A protein surface that mixes exposed nonpolar side chains with charged ones poses a double problem: a partner must cover the former without stripping the latter of water and leaving them unpaired. The site studied here, on an aconitase B HEAT-like domain-containing protein from Pseudomonas, spread such a mixture over helices and loops.

Target sequence: MLYAYQQYLMACEKAGMAPRFLNAEQTNGLIELLQNPPAFEEAVLVDLFANKVSSETKAMKLKKSYLQAIISGEIYCPIIGKQRASEMLEQSPDDAELM

Starting minibinder, 93 residues: SLLNKREKRQAEELEEKMKGNPKVKNVYRAVKNYLLDPRPEKFERAKRLFKKLSPKEIEELKRYMKSFLKENGGKAEKMLYKVSLVLIRIMTQ

Predicted complex (target, then binder):
Amino acid sequence: MLYAYQQYLMACEKAGMAPRFLNAEQTNGLIELLQNPPAFEEAVLVDLFANKVSSETKAMKLKKSYLQAIISGEIYCPIIGKQRASEMLEQSPDDAELM
Amino acid sequence: SLLNKREKRQAEELEEKMKGNPKVKNVYRAVKNYLLDPRPEKFERAKRLFKKLSPKEIEELKRYMKSFLKENGGKAEKMLYKVSLVLIRIMTQ
């Protein structure tokens, strides 16, 4: 999933096209990878989660719910700490995701 | 350059944290230099140096990058993202 999505993003950039961001199903898959990240993929996964989750209601609800769970201590994420999760919730502005 | 001004400064800061581990530092520096000037010969140099790392040294490189990510948060994420893509590309070739 991650490699194919990265290739898709690169193709969109070369073609001057706006990429489709991760939908709710893809965001669930990304959350699973955040819990047990493959080697050297940590920063790529964090960037995708911060910047490439769709603004659609279902996907954004999943993102915010996961971040809230990290902040409350209900869920441990090895690569997103409580402070970073708080920053992402505050920064979950549609403008940043549209850039 | 594939790194902007802030990303270049962050990449240099991470390199400095590796000064006590020259072999790992040299591999990281080769990746950084490719990102600063993306020529094919610089990519091949980074690949050659990375392939000489032992499994222990690869774990040390991962530890440096993970620690820097957690310490610097959002400021370092874009730079580390780009470093990670180069390393992933090297490992898949």

Nothing was assayed; all structures and effects on binding were model predictions. Each step made one or two substitutions in the incumbent, the best design so far, and was judged against it.

## Step 1: K62R

The K62R variant was predicted to bind far more strongly than the starting design, and became the incumbent. Lys62, in binder helix 4, had rested against target Ala39 and Phe40. Arginine kept those contacts and added a salt bridge to target Glu42 and a hydrogen bond to the Pro37 backbone. Its broad guanidinium group, able to serve several acceptors at once, probably explained the gain.

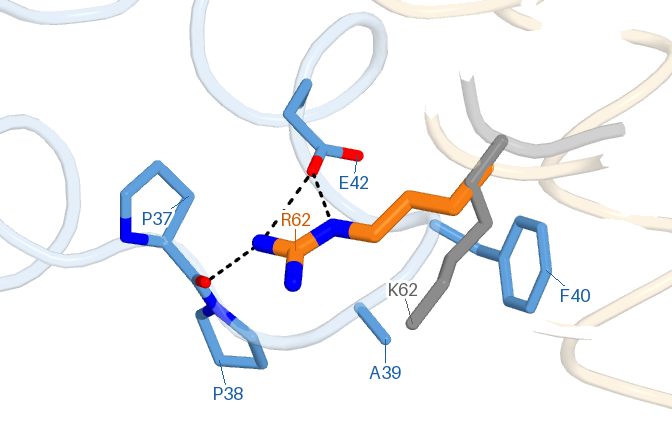
K62R beside target Pro37, Ala39, Phe40 and Glu42, with the old side chain gray, the new one orange and target residues blue. In every panel, a dashed line is a polar contact in that particular model; the text goes by what most predictions agree on, which may be fewer bonds.

## Step 2: L61A and Y81E

With L61A and Y81E, modelled engagement faded sharply, and the incumbent stayed. Alanine in helix 4 scarcely reached target Phe40, which Leu61 had helped cover. In helix 5, glutamate lost Tyr81's hydrogen bond to target Gln6 and brought negative charge near target Asp47. Lost packing, repulsion or both could have been responsible.

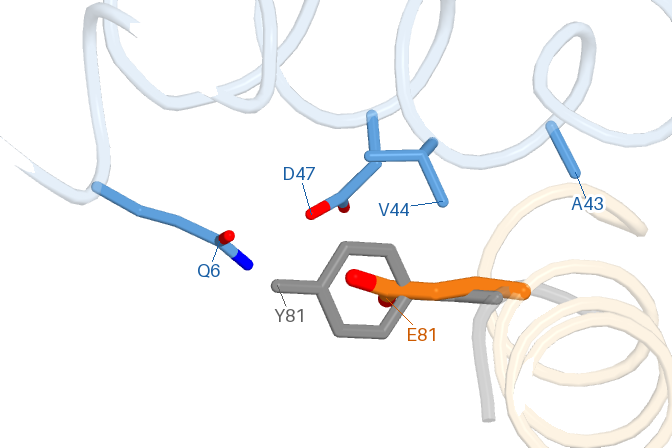
Y81E beside target Gln6, Ala43, Val44 and Asp47.

## Step 3: L87E

Predicted affinity after L87E was greatly reduced, and the substitution was dropped. Leu87 in helix 5 had lain against target Phe40, whereas the variant could not be placed reliably. A carboxylate is costly to remove from water and presumably made a poor neighbour for the ring.

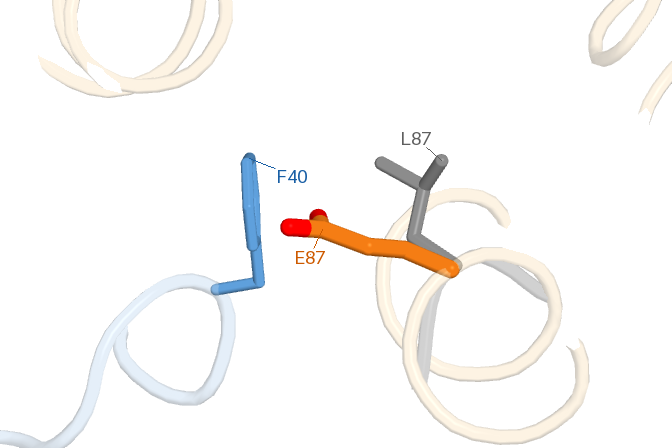
L87E, overlaid on the incumbent's pose, beside target Phe40.

## Step 4: K66R and L69V

Carrying K66R and L69V, the binder was expected to attach far less firmly, so neither was kept. In helix 4, Lys66 had touched target Ile79, while Leu69 had spanned target Glu42, Ala43 and Ile79. Valine is shorter than leucine and less suited to helices, but the variant's binding geometry was uncertain and the two effects could not be separated.

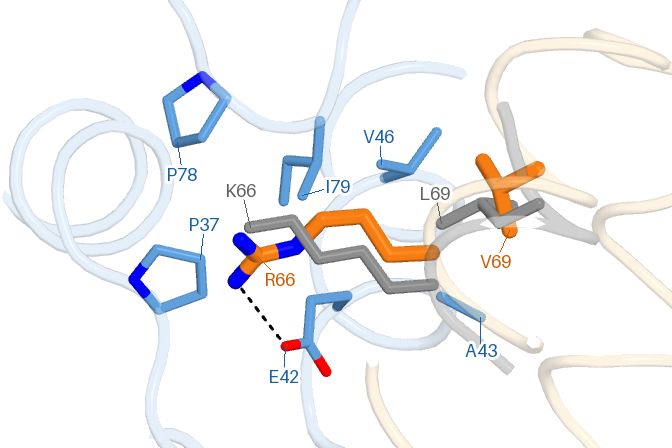
K66R and L69V near target Glu42, Ala43, Pro78 and Ile79.

## Step 5: L69N

Taken alone, L69N gave much looser computed binding and was set aside. No dependable arrangement of the complex emerged. Asparagine is close to leucine in size but polar, suggesting that the space between target Ala43 and Ile79 called for hydrocarbon.

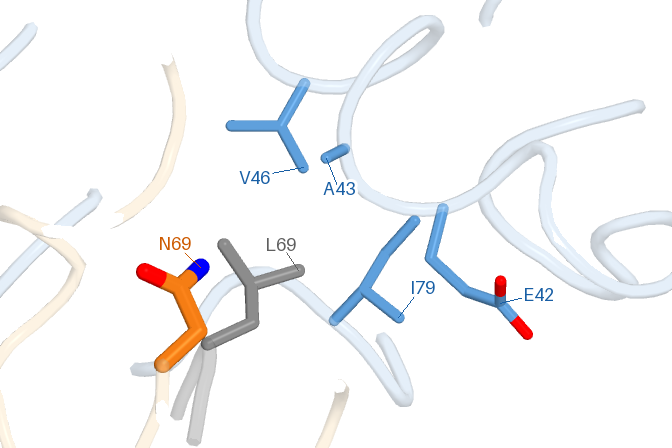
L69N, overlaid on the incumbent's pose, near target Glu42, Ala43, Val46 and Ile79.

## Step 6: K70R and G74Q

With K70R and G74Q applied, predicted binding was enhanced, and both were carried forward. Lys70 in helix 4 had only grazed a target loop. Arginine lay along that loop's Tyr76, Pro78 and Ile79 and hydrogen-bonded to its backbone at Cys77 and Pro78. Gln74 in helix 5 leaned on target Arg84, which glycine had hardly reached. These additions apparently outweighed a lost salt bridge between binder Lys78 and target Asp47, although this step alone could not apportion credit.

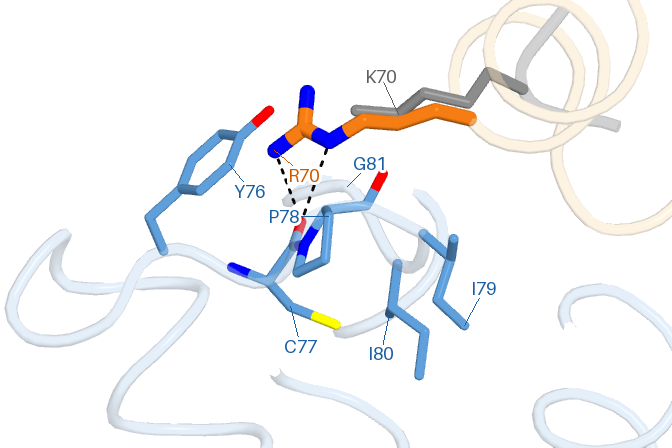
K70R beside the target loop from Tyr76 to Gly81.

## Step 7: R62M and K66G

The variant with R62M and K66G seemed, in the model, to bind far less strongly than the incumbent, which was retained. Methionine still met target Ala39 and Phe40 but could not reproduce arginine's bonds to Pro37 and Glu42. Glycine gave up Lys66's packing against target Pro78 and Ile79 and may also have loosened helix 4. Either substitution could have been costly.

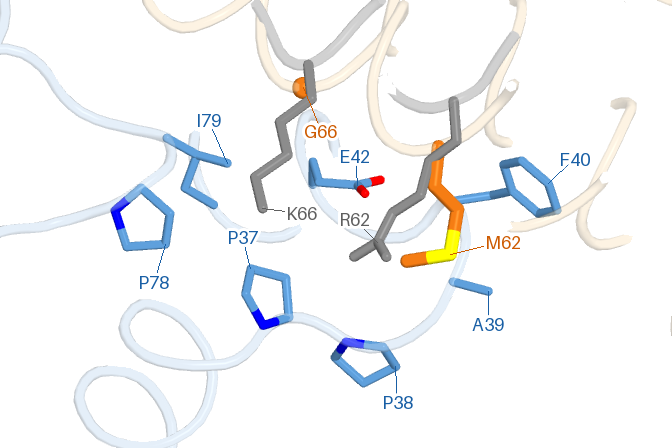
R62M and K66G near target Pro37, Phe40, Glu42, Pro78 and Ile79.

## Step 8: S84Q

The S84Q variant's predicted engagement fell steeply, and serine was kept. Ser84 in helix 5 had hydrogen-bonded to the backbone of target Phe40. Glutamine instead bonded to the target's Glu42 side chain and the backbone of Glu42 and Ala43, but the binder shifted and its Tyr81 lost contact with target Asp47. The longer side chain probably did not fit the original arrangement, and extra hydrogen bonds did not compensate.

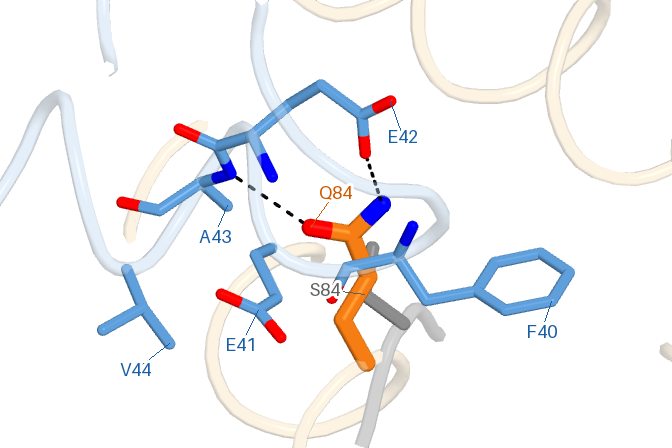
S84Q beside target residues Phe40 to Val44.

## Step 9: L69M

Computed affinity after L69M was reduced, leaving the incumbent in place. Methionine retained target Glu42 and Ala43 but not Ile79. Nearby, binder Lys66 also lost Ile79, and Arg70 lost its contact with target Tyr76 and its bond to Cys77. Binder Leu85 and Ile88 gained contacts, but these seemingly did not repay the weaker hold on the loop.

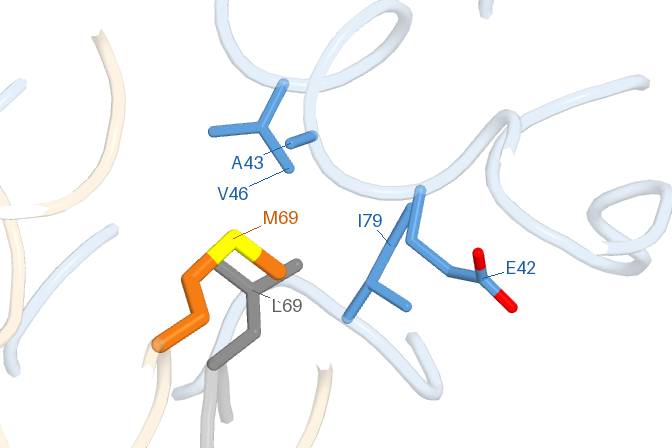
L69M near target Glu42, Ala43, Val46 and Ile79.

## Step 10: L61A and Y81K

Carrying L61A and Y81K, the binder was predicted to attach much less firmly, and the pair was discarded. Leu61 had contacted target Phe40, and Tyr81 target Ala43, Val44 and Asp47; the new contacts could not be established. Opposite charges at binder position 81 had now both fared badly alongside L61A, so the shared alanine, a charge near target Val44, or both might have been at fault.

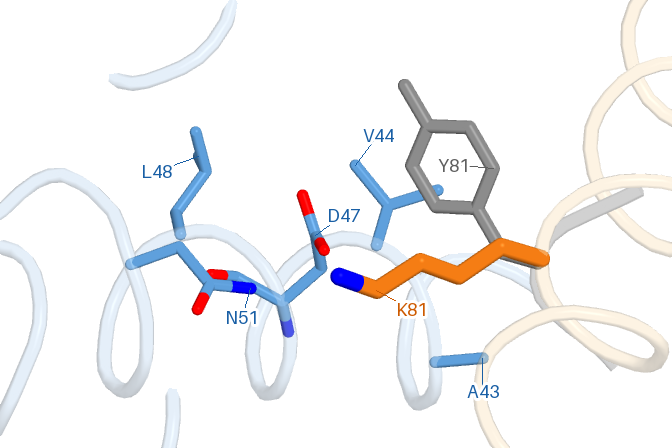
Y81K, overlaid on the incumbent's pose, near target Ala43, Val44, Asp47 and Asn51.

## Step 11: K66V

Taken alone, K66V tightened modelled binding and gave a new incumbent. Lysine had lain against target Pro78 and Ile79, whereas valine packed against Glu42. The salt bridge from binder Lys78 to target Asp47 returned, while binder Leu69 and Tyr81 lost touch with target Ala43. The benefit may have come from compact local packing or from this wider readjustment.

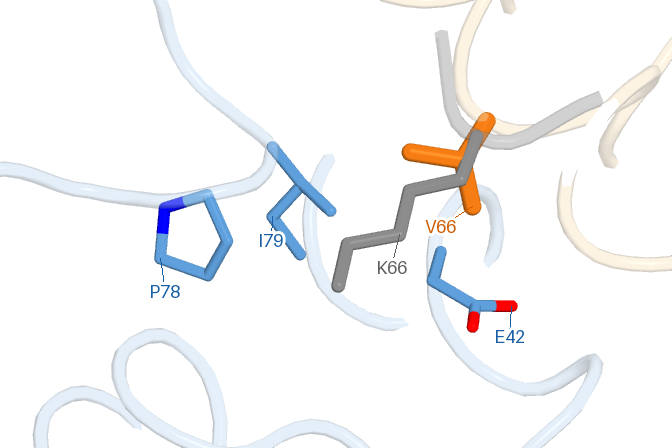
K66V near target Glu42, Pro78 and Ile79.

## Step 12: Q74S

With Q74S applied, predicted binding was roughly maintained, and the incumbent stood. Serine still touched target Arg84 but lacked glutamine's hydrogen bond to target Gln91. That bond was perhaps worth little more than the bonds to water it replaced.

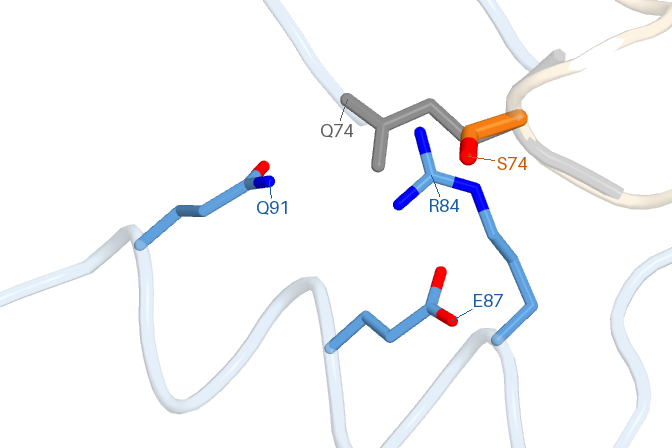
Q74S near target Arg84, Glu87 and Gln91.

## Step 13: L61F

The L61F variant appeared in the model to bind about as strongly as the incumbent and was not adopted. Phenylalanine met target Phe40 as leucine had, while binder Arg62 lost packing against target Glu42 and Lys78 lost its salt bridge to target Asp47. Pairing two aromatic rings offered no evident net advantage.

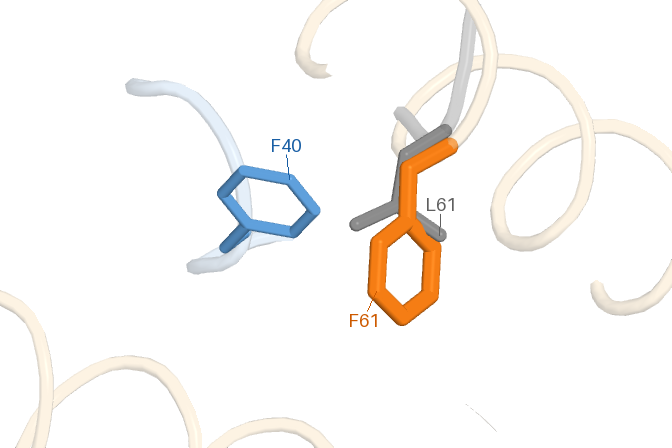
L61F beside target Phe40.

## Step 14: Y81V

The Y81V variant's computed engagement intensified, making it the incumbent. Valine surrendered tyrosine's hydrogen bond to target Gln6 but kept Val44 and Asp47 and added Ala43. Binder Leu69 and Leu85 gained target Ala43 and Val44, respectively, while binder Phe50 left target Phe40 and Leu69 left target Ile79. A small nonpolar side chain plausibly let helix 5 settle better against the target helix.

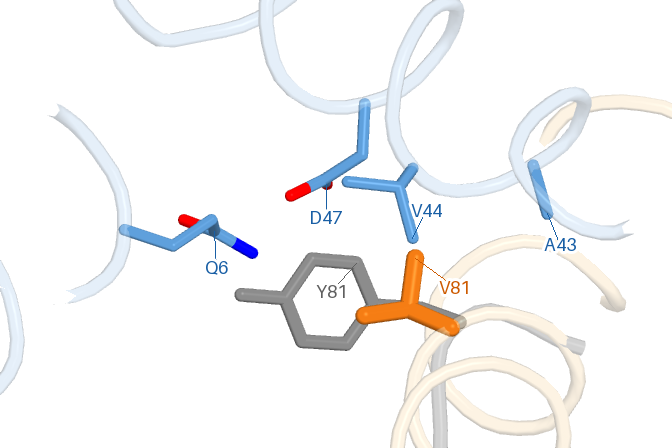
Y81V beside target Gln6, Ala43, Val44 and Asp47.

## Step 15: M65I

Predicted affinity after M65I was essentially unchanged, so methionine remained. Both side chains reached target Phe40 from helix 4 and apparently covered it comparably. Added contacts from binder Phe50 to that ring and from Ile88 to target Glu41 brought no clear benefit.

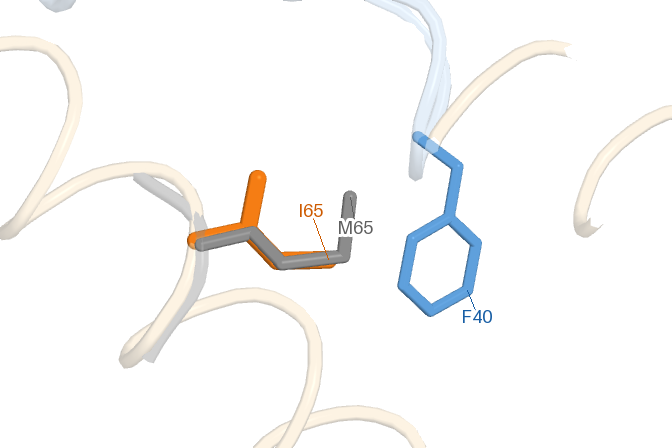
M65I beside target Phe40.

## Step 16: Q74S with Val81 present

Carrying Q74S, the newer incumbent was expected to attach with about equal firmness, and glutamine stayed. Serine lost the bond to target Gln91 and only brushed Arg84 and Glu87, while binder Glu77 ceased packing against Arg84. This packing, too, seemed to count for little.

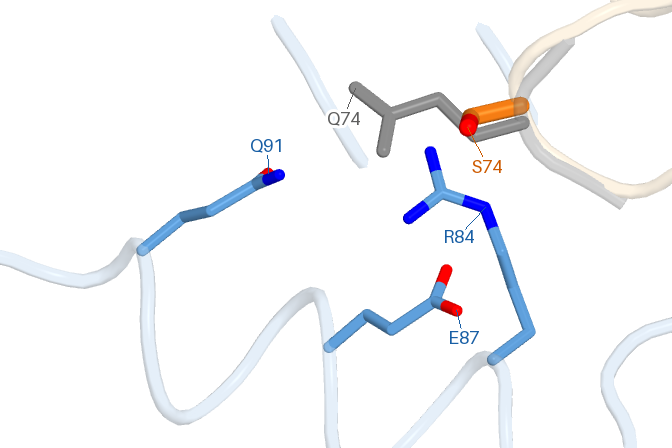
Q74S beside target Arg84, Glu87 and Gln91.

## Step 17: Q74G

Taken alone, Q74G left modelled binding about as tight as before, and the incumbent was unchanged. Glycine lost the bond to target Gln91 and most contact with Arg84, while binder Leu69 regained target Ile79. Since glutamine was dispensable in this later background, K70R probably supplied most of the gain in step 6.

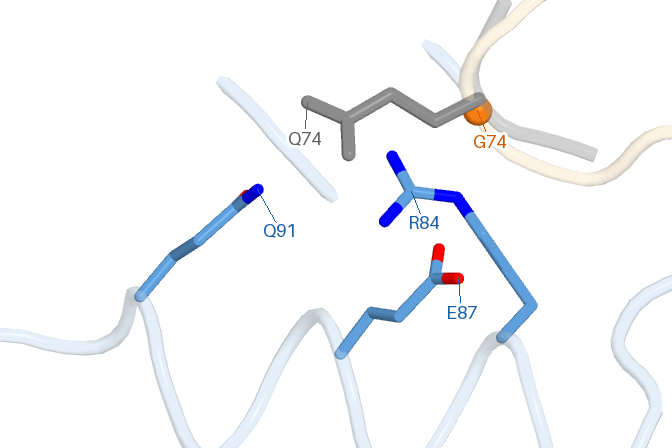
Q74G near target Arg84, Glu87 and Gln91.

## The resulting design

The best design was that of step 14, carrying K62R, K66V, K70R, G74Q and Y81V. It was predicted to bind far better than the start, through a confidently modelled interface.

Final sequence: SLLNKREKRQAEELEEKMKGNPKVKNVYRAVKNYLLDPRPEKFERAKRLFKKLSPKEIEELRRYMVSFLRENGQKAEKMLVKVSLVLIRIMTQ

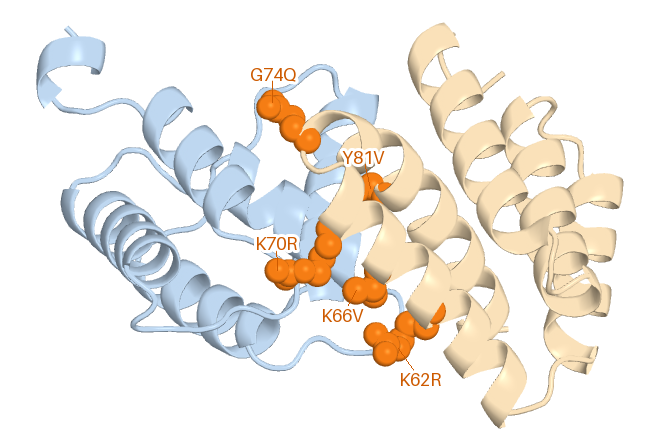
The whole final complex, with the target pale blue, the binder pale orange and side chains differing from the start as orange spheres.

The predictions favored a nonpolar enclosure for target Phe40, built from binder Ile58, Leu61, Met65, Leu87, Ile88 and Met91, with phenylalanine tolerated at 61 and isoleucine at 65. Around it, they favored arginine at binder position 62 to pair with target Glu42, probably arginine at 70 to hold the loop backbone, and a small serine at 84 to bond to the Phe40 backbone. Leucine served best at binder position 69 and valine at 66 and 81, whereas 74 accepted glutamine, serine or glycine. Binder Glu77 and Lys78 formed salt bridges with target Arg84 and Asp47 but were never varied.

The predictions disfavored a carboxylate at binder position 87, the longer glutamine at 84, and asparagine or methionine at 69. They also disfavored alanine at 61 with a charge at 81, K66R with L69V, and R62M with K66G, although these were judged only as pairs.